# Antibody substitutions against a DHHA1 domain-containing protein

The target was a DHHA1 domain-containing protein from Chloroflexota, possibly one domain of a longer chain. Its site combined two helices with loops bearing both hydrophobic and charged side chains.

Target: MKHFSIGARDYQKWNGRLIWTTLSLEDRHKIGYPGRDDADLVNVLSSVEDMDVCVIFIEQSDGTVKVSWRAKLGFDVSAVAIQFEGGGHKPAAGATIQGQLDSVKEDVLKATRKLL

Starting antibody Fv: VH: EVKLEESGGGLVQPGGSMKLSCVASRFNFSTSTMNWVRQSPEKGLEWVAQIESKAYNYATHYAESVKGRFTISRDDSKSSVYLQMNNLRAEDTGIYYCTGPEFLNWGQGTLVTVSA VL: DIVMTQAAPSVPVTPGESVSISCRSSKSLLDDYGYNELYWFLQRPGQSPQLLIYRASDRLSGVPDRFSGSGSGTAFTLRISRVEAEDVGVYYCMQGYEAPYTFGAGTKLELK

Co-folded model of the target and the binder:
């Protein structure tokens, strides 16, 4: 099992049901994370007990943010991803969103909370 | 906690019409795909129809046995899904269940009897 | 349409025994994301079906750990260890791979 290695910044919660984490460009350089693939991080976060939906935000050097969602049964994260011109399946979806990390995070989390 | 309550079943003559209703509570209905599934001794459990959420432009899908005769619809403001059944036949007799996404939540069912 | 076959219409069991219920599909249920879209339901007498196992092997929260699902592609098994009286009822498999979603005919678990 692989771990997100930047220590105490593993994730944040809302209402005990939504968790998320961000990986800024600075975070990626610090930990030597050369890939743009978020699969390992999402798998780790999705294993957190009592989570219904999780979201990963990965800042890209081209001014976009790669967003990945995962959900437990009964929540359709692809319905949220579609709103941001992304897609996927009910348990797993993604989008690449133009904007600053904090702004994208705010917009995505607002839309994602509506699933809960 | 989630509750799905079907209504509208009863006795109807062959060729007749009937409209079933299902009201959801404690549920993010507007982001959820909804289904009707029926059960009879002769055919067991049989998926009948599905209506997707607004994110999928409310797309509908039907079992071949009911296509052209049944219409699924929803009203997100009332957290309700409906099944309009026309030109009913004896083989449509059964218990009709409303289900949530991925068949996680089921109502108690409403009995439809098509008999002369 | 994908045909779901449960070869055994009933399985007699003594409480405390372990049993397995089989389900086969006419087409692979493995999707592009690596999920087997196979679902197991229990319908107890007088009740609506209730979901036990989703995506072949994932146990729904609140379902006892004596229930486990396995299999891939076209062949699936529900195993119930240490059967209890409350486990009696009809077990259905269902494919969620593509519409029309289809159910097996059911396997009735009966106490001897």
């Amino acid at each position: 099992m692989k771990h997100f290695s930047i220590g105490a910044r593993d994730y944040q919660k809302w209402n005990g049901r939504l968790i998320w984490t961000t990986l800024s460009l600075e975070d990626r350089h610090k930990i030597g994370y050369p890939g743009r693939d978020d699969a390992d991080l999402v798998n780790v976060l999705s294993s957190v007990e009592d989570m219904d939906v999780c979201v990963i935000f990965i800042e890209q050097s081209d001014g976009t943010v790669k967003v990945s969602w995962r959900a437990k049964l009964g929540f359709d994260v692809s319905a949220v991803a579609i709103q941001f011109e992304g897609g996927g399946h009910k348990p797993a979806a993604g989008a690449t969103i133009q904007g600053q990390l904090d702004s994208v995070k705010e917009d995505v989390l607002k839309a994602t909370r509506k699933l809960l | 906690e989630v509750k799905l309550e079907e209504s509208g079943g009863g006795l109807v003559q062959p060729g007749g019409s009937m409209k079933l209703s299902c009201v959801a509570s404690r549920f993010n209905f507007s982001t959820s795909t909804m289904n009707w599934v029926r059960q009879s001794p002769e055919k067991g459990l049989e998926w009948v129809a599905q209506i997707e959420s607004k994110a999928y432009n409310y797309a509908t899908h039907y079992a071949e046995s009911v296509k052209g005769r049944f219409t699924i619809s929803r009203d997100d403001s009332k957290s309700s899904v409906y099944l309009q059944m026309n030109n009913l036949r004896a083989e449509d007799t059964g218990i009709y269940y409303c289900t949530g996404p991925e068949f996680l939540n089921w109502g108690q069912g409403t009995l439809v009897t098509v008999s002369a | 349409d994908i045909v779901m076959t449960q070869a055994a219409p009933s399985v007699p069991v003594t409480p405390g025994e372990s049993v397995s219920i089989s389900c086969r599909s006419s087409k692979s249920l493995l999707d592009d994301y690596g999920y087997n879209e196979l679902y197991w339901f229990l319908q107890r007498p007088g009740q609506s079906p209730q979901l036990l196992i989703y995506r072949a092997s994932d146990r729904l929260s609140g379902v006892p750990d004596r229930f486990s699902g396995s299999g891939s592609g076209t062949a699936f098994t529900l195993r119930i260890s240490r059967v209890e009286a409350e486990d009696v009822g009809v077990y259905y498999c269902m494919q969620g791979y593509e519409a029309p979603y289809t159910f097996g005919a059911g396997t009735k678990l009966e106490l001897k």

All structures and binding effects here were computed, not measured. Numbering runs sequentially along each chain, rather than by an antibody scheme. Each candidate was compared with the parent sequence, the best design up to that point.

## Heavy p.Leu104Ile

Heavy p.Leu104Ile, in CDR-H3, left predicted binding about the same and was not kept. Both isomers packed against target Leu73, suggesting that branching mattered little here.

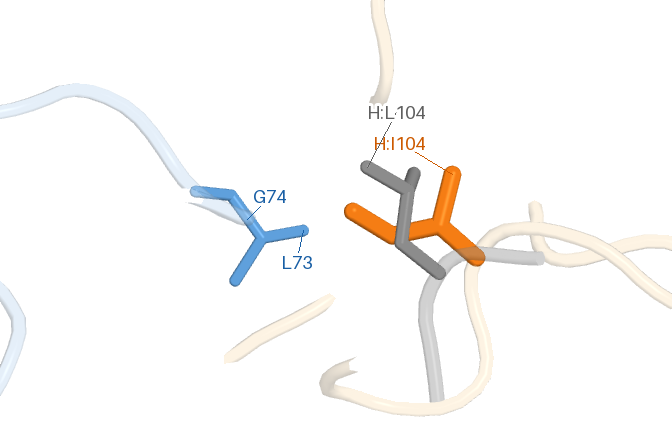
Heavy p.Leu104Ile near target Leu73 and Gly74, with the old side chain gray, the new one orange and target residues blue. Throughout, dashed lines are the polar contacts of just the one model drawn; only those that persist from model to model count as bonds in the text.

## Heavy p.Glu102Pro

Heavy p.Glu102Pro was predicted to impair binding. This CDR-H3 glutamate had touched target Leu73 and Lys90 and hydrogen-bonded to the Gly74 backbone. Proline, which lacks both the carboxylate and a backbone NH, gave no reliable pose, perhaps because that polar anchor was gone.

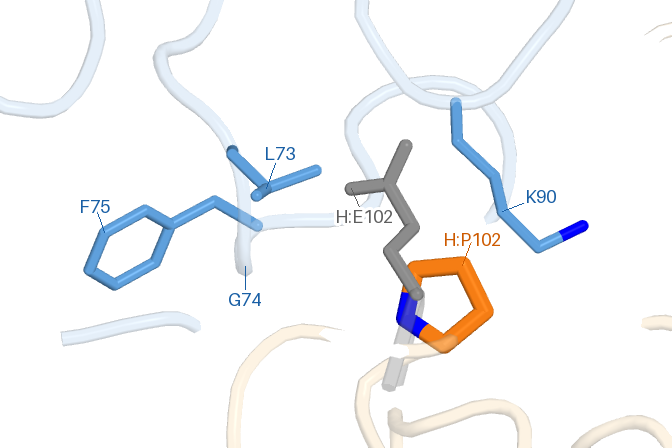
Heavy p.Glu102Pro beside target Leu73, Gly74, Phe75 and Lys90.

## Heavy p.Leu104Arg

The calculation disfavored heavy p.Leu104Arg. Leucine had rested on target Leu73, whereas the arginine variant could not be placed with confidence. A long, charged side chain probably suited this hydrophobic contact poorly.

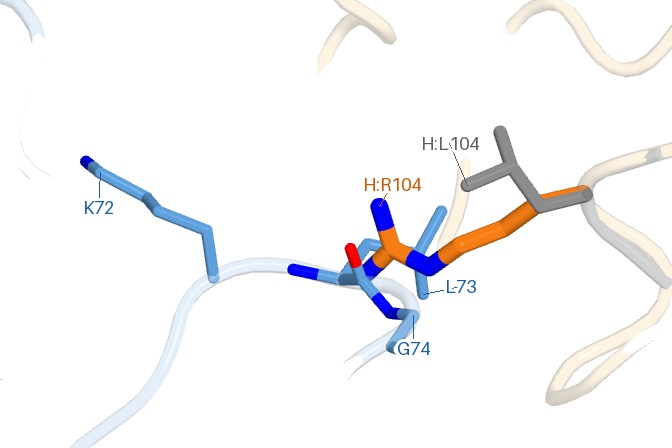
Heavy p.Leu104Arg, laid onto the parent's pose, near target Lys72, Leu73 and Gly74.

## Heavy p.Thr33Leu

With heavy p.Thr33Leu in CDR-H1, predicted binding was weaker. Threonine had only grazed target Lys90, and leucine left the pose uncertain. So faint a contact did not explain the result, though the larger side chain may have crowded its surroundings.

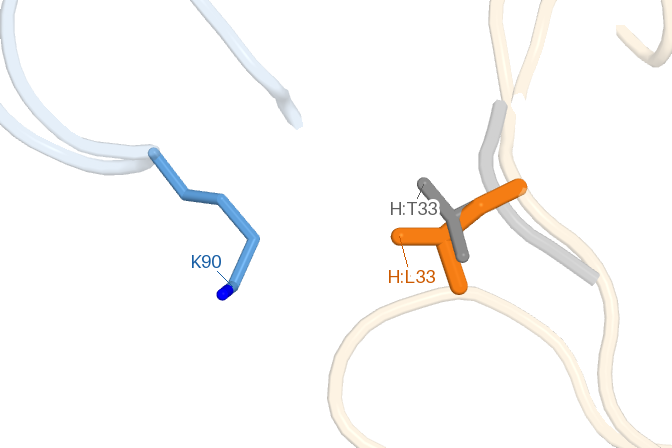
Heavy p.Thr33Leu near target Lys90.

## Heavy p.Pro101Arg and p.Glu102Asn

Together, heavy p.Pro101Arg and p.Glu102Asn were disfavored. The original pair had contacted target Leu73, Gly74 and Lys90; the new pair yielded no dependable pose. Adding positive charge and removing negative charge near that lysine may have hurt, but the two effects were not separated.

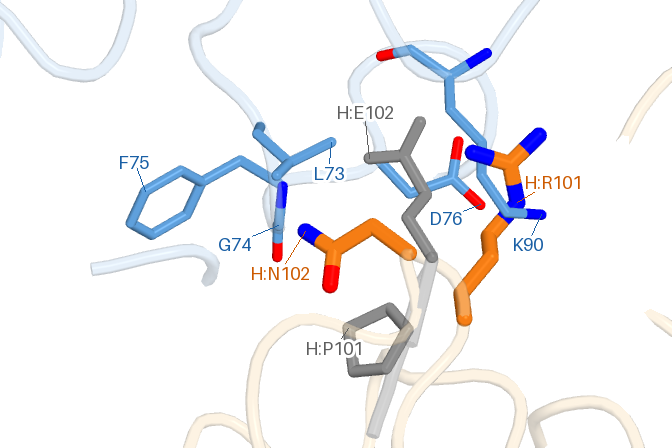
Heavy p.Pro101Arg and p.Glu102Asn, laid onto the parent's pose, with target Leu73 through Asp76 and Lys90.

## Heavy p.Asn28Ser and light p.Tyr33Met

Heavy p.Asn28Ser (CDR-H1) with light p.Tyr33Met (CDR-L1) was predicted to improve binding, and this candidate became the parent sequence. Asparagine had touched target Leu115 and Leu116, hydrogen-bonding to the latter's backbone. The shorter serine still touched Leu115 but bonded to the Lys114 backbone.

Flexible methionine kept the tyrosine's contact with target His89 and also reached Pro91, which light Tyr35 lost. Either substitution could have supplied the gain.

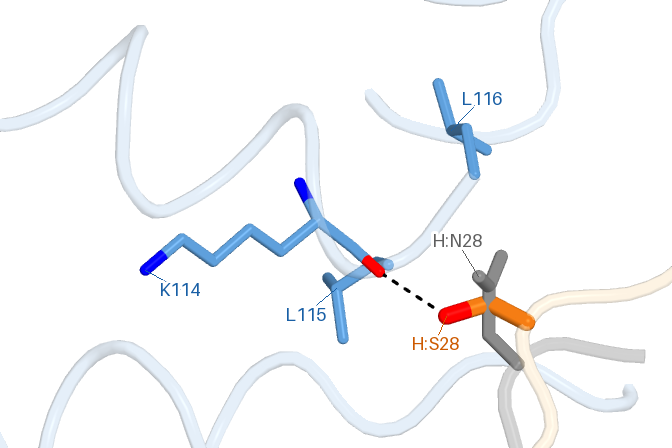
Heavy p.Asn28Ser beside target Lys114, Leu115 and Leu116.

## Light p.Tyr54Gly

The framework substitution light p.Tyr54Gly was favored by the calculation and carried forward. Tyrosine had packed against target Leu73, which glycine scarcely reached. Elsewhere, light Asp32 gained a hydrogen bond to target His89, and heavy Ser28 and Thr31 reached target Leu116 and Lys114, respectively, while light Met33 lost target Pro91. Removing the ring may have let the whole antibody settle differently.

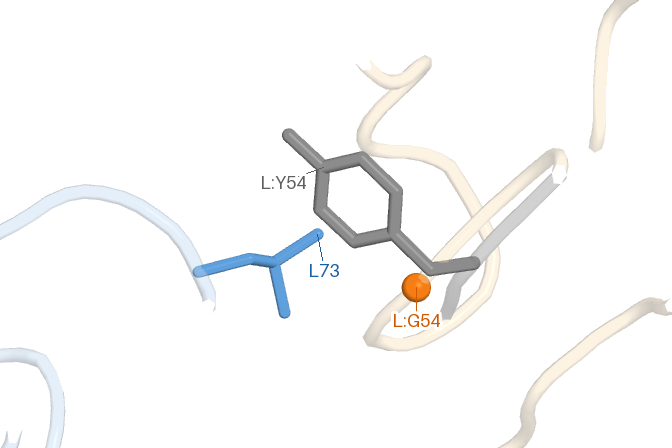
Light p.Tyr54Gly near target Leu73.

## Light p.Met33Ile

Predicted binding was stronger with light p.Met33Ile, which joined the parent sequence. Both residues packed on target His89. Light Tyr39 picked up target Leu73, and heavy Ser28 lost target Leu116. These shifts offered no clear explanation, although the stiffer isoleucine might pay less entropy for the same contact.

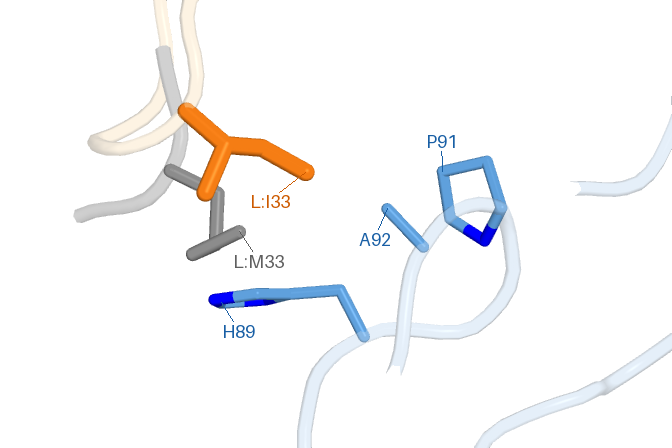
Light p.Met33Ile with target His89, Pro91 and Ala92.

## Heavy p.Pro101Ile and p.Leu104Ile

The calculation favored heavy p.Pro101Ile combined with p.Leu104Ile, and both were retained. Where proline had touched only target Gly74, heavy Ile101 also covered Phe75, Asp76 and Lys90. Heavy Ile104 stayed on target Leu73 but no longer packed on Gly74. Heavy Ser28 traded packing on target Leu115 for hydrogen bonds to the Leu115 and Leu116 backbones, and light Tyr39 left target Leu73.

Wider packing at heavy 101 was a plausible cause, since p.Leu104Ile had been neutral earlier, but p.Pro101Ile was never tested alone.

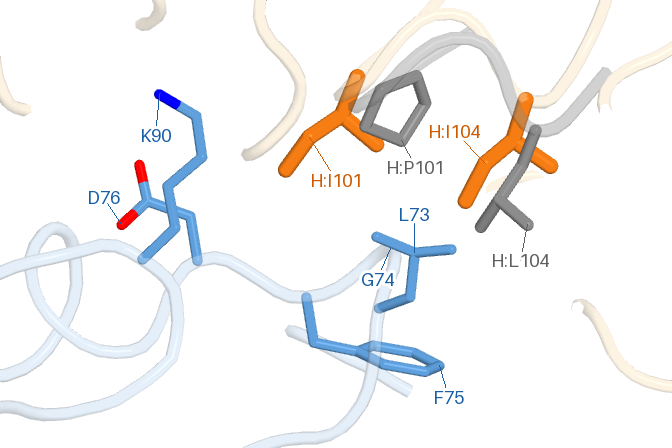
Heavy p.Pro101Ile and p.Leu104Ile with target Leu73 through Asp76 and Lys90.

## Heavy p.Tyr56Ser and p.Ile104Leu

Heavy p.Tyr56Ser plus p.Ile104Leu was predicted to impair binding severely. The CDR-H2 tyrosine had hydrogen-bonded to target Asp76 and Ser78 while packing on Asp76, Ala79 and Ile82; serine held no lasting contact. Heavy Leu104 only brushed target Leu73 and Gly74. Losing the tyrosine's reach and aromatic surface seemed the likelier cause, though it was not isolated.

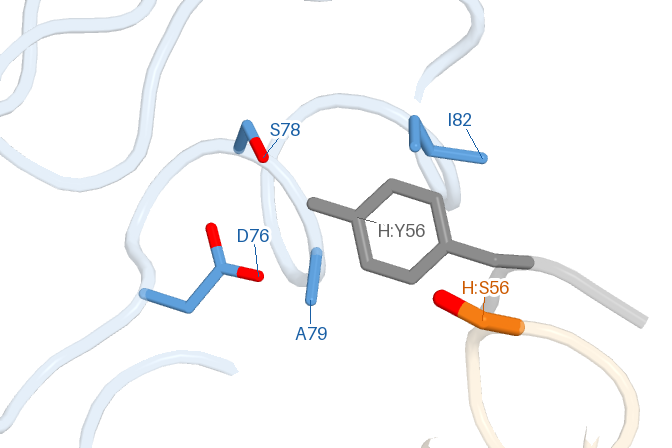
Heavy p.Tyr56Ser with target Asp76, Ser78, Ala79 and Ile82.

## Heavy p.Ser28Pro and light p.Gly54Arg

Predicted binding was far weaker with heavy p.Ser28Pro and light p.Gly54Arg, and no trustworthy pose emerged. Proline could not donate hydrogen bonds to the target Leu115 and Leu116 backbones, and arginine added bulk and charge where glycine had skimmed target Leu73. Either or both may have been responsible.

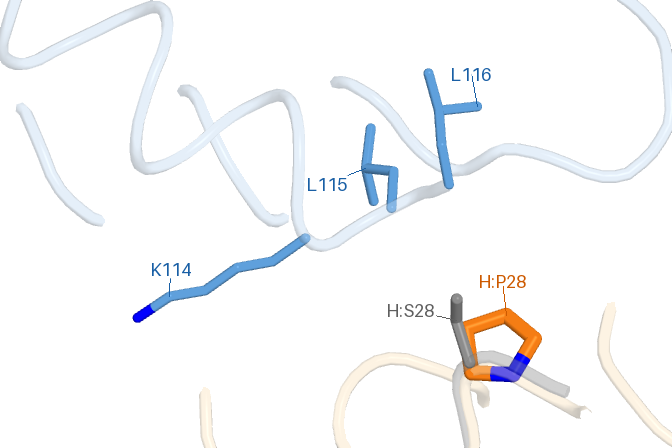
Heavy p.Ser28Pro, laid onto the parent's pose, near target Lys114, Leu115 and Leu116.

## Light p.Gly54Tyr

The reversion light p.Gly54Tyr was strongly disfavored. Tyrosine regained its packing on target Leu73, but light Arg55 lost that residue and heavy Ile101 lost target Phe75. The ring apparently made its own contact at the expense of a better overall fit.

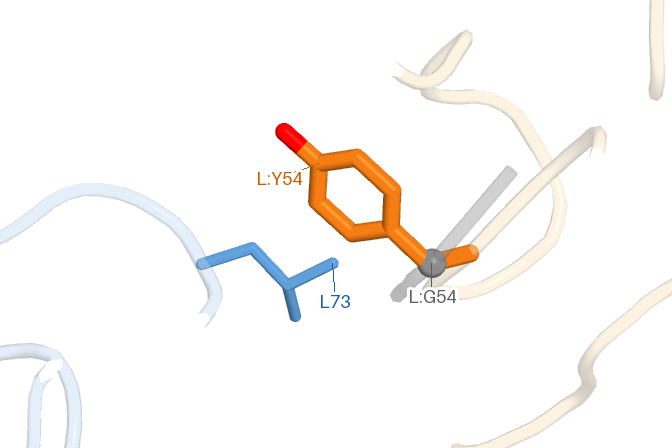
Light p.Gly54Tyr near target Leu73.

## Light p.Gly96Leu

Light p.Gly96Leu, in CDR-L3, made little difference to predicted binding and was set aside. Neither residue touched the target consistently, so the added hydrophobic surface presumably had no partner. Light Asp58 gained a contact with target Leu73.

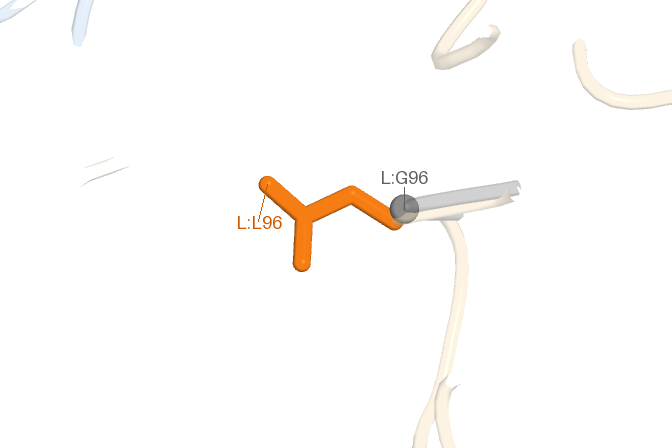
Light p.Gly96Leu, with no target residue close enough to be drawn.

## Heavy p.Ile104Val

The calculation was largely indifferent to heavy p.Ile104Val, so isoleucine stayed. One carbon shorter, valine only grazed target Leu73 and Gly74. Heavy Glu102 lost target Leu73 while light Asp58 gained it, suggesting that tight packing from heavy 104 was dispensable.

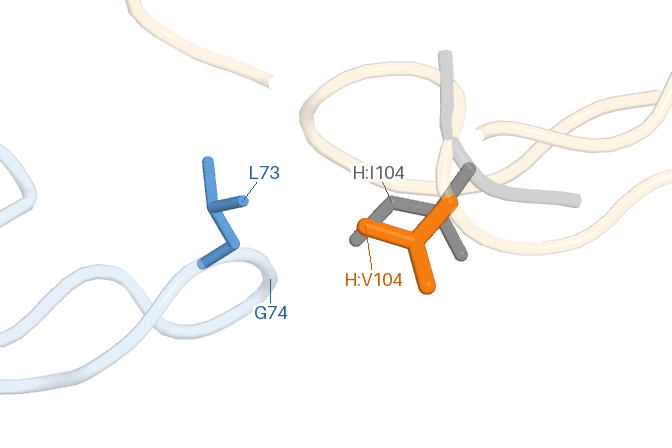
Heavy p.Ile104Val beside target Leu73 and Gly74.

## Heavy p.Thr31Leu

Predicted binding was essentially unchanged by heavy p.Thr31Leu, in CDR-H1, and threonine remained. Leucine kept the contact with target Leu115 and added Lys114, and light Asp58 reached target Leu73. Heavy Ser28, however, lost its hydrogen bond to the target Leu116 backbone, perhaps cancelling those gains.

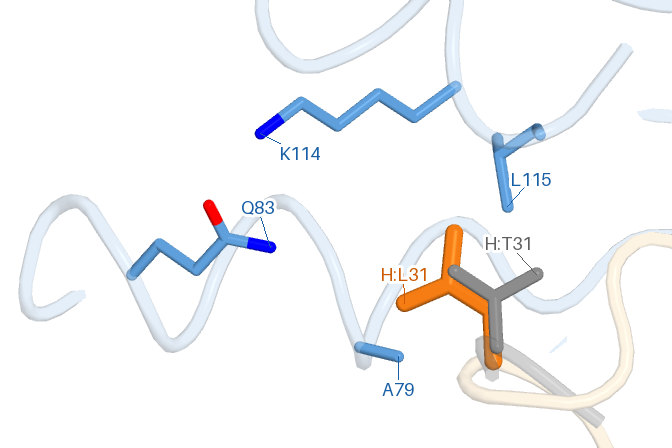
Heavy p.Thr31Leu with target Ala79, Gln83, Lys114 and Leu115.

## Light p.Ile33Gln and p.Gly54Ser

Light p.Ile33Gln with p.Gly54Ser was predicted to impair binding greatly, leaving the pose unresolved. Polar glutamine replaced the hydrophobic contact with target His89, and serine added a hydroxyl near target Leu73. The pairing concealed which mattered more.

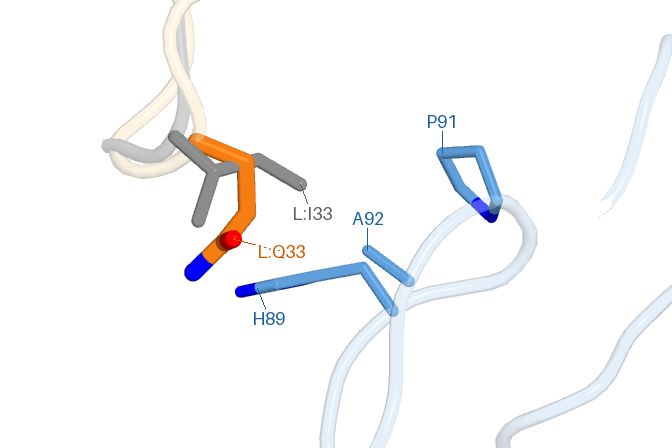
Light p.Ile33Gln with target His89, Pro91 and Ala92.

## The resulting design

The best design carried heavy p.Asn28Ser, p.Pro101Ile and p.Leu104Ile, with light p.Tyr33Ile and p.Tyr54Gly. Its predicted binding was far stronger than at the start, with moderate confidence in the modelled interface.

Final sequence: VH: EVKLEESGGGLVQPGGSMKLSCVASRFSFSTSTMNWVRQSPEKGLEWVAQIESKAYNYATHYAESVKGRFTISRDDSKSSVYLQMNNLRAEDTGIYYCTGIEFINWGQGTLVTVSA VL: DIVMTQAAPSVPVTPGESVSISCRSSKSLLDDIGYNELYWFLQRPGQSPQLLIGRASDRLSGVPDRFSGSGSGTAFTLRISRVEAEDVGVYYCMQGYEAPYTFGAGTKLELK

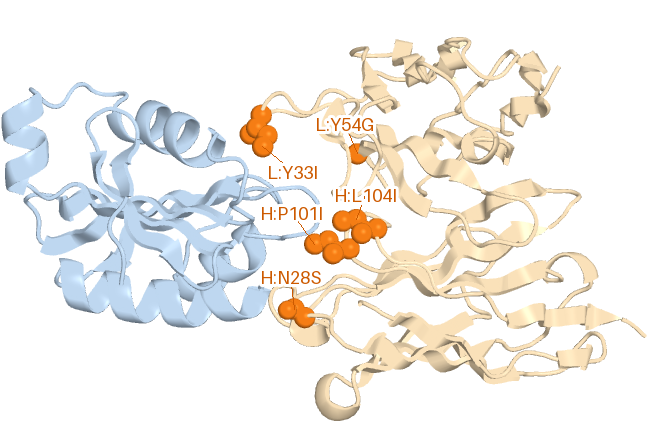
The final complex, with the target pale blue, the antibody pale orange and side chains that differ from the start as orange spheres.

## What the target wants from a binder

The predictions favored a CDR-H3 that covered target Leu73 through Asp76 and Lys90, with hydrophobic isoleucine at heavy 101, hydrogen-bonding glutamate at heavy 102 and an aliphatic residue at heavy 104, where leucine, isoleucine and valine behaved similarly. On either side, the preferred design used heavy Tyr56 for polar and aromatic contacts around target Asp76, Ser78 and Ile82, and light Ile33 against target His89, supported by light Asp32. Small, polar heavy Ser28 met the target's C-terminal backbone. Light 54 did best as glycine, apparently by leaving room beside target Leu73.

The calculations argued against tyrosine at light 54, proline at heavy 102, arginine at heavy 104 and leucine at heavy 33. On evidence from paired substitutions only, they also discouraged shrinking heavy Tyr56, adding positive charge at heavy 101, placing proline at heavy 28, and making light 33 or 54 polar. Extra hydrophobic bulk at heavy 31 or light 96 brought no predicted benefit.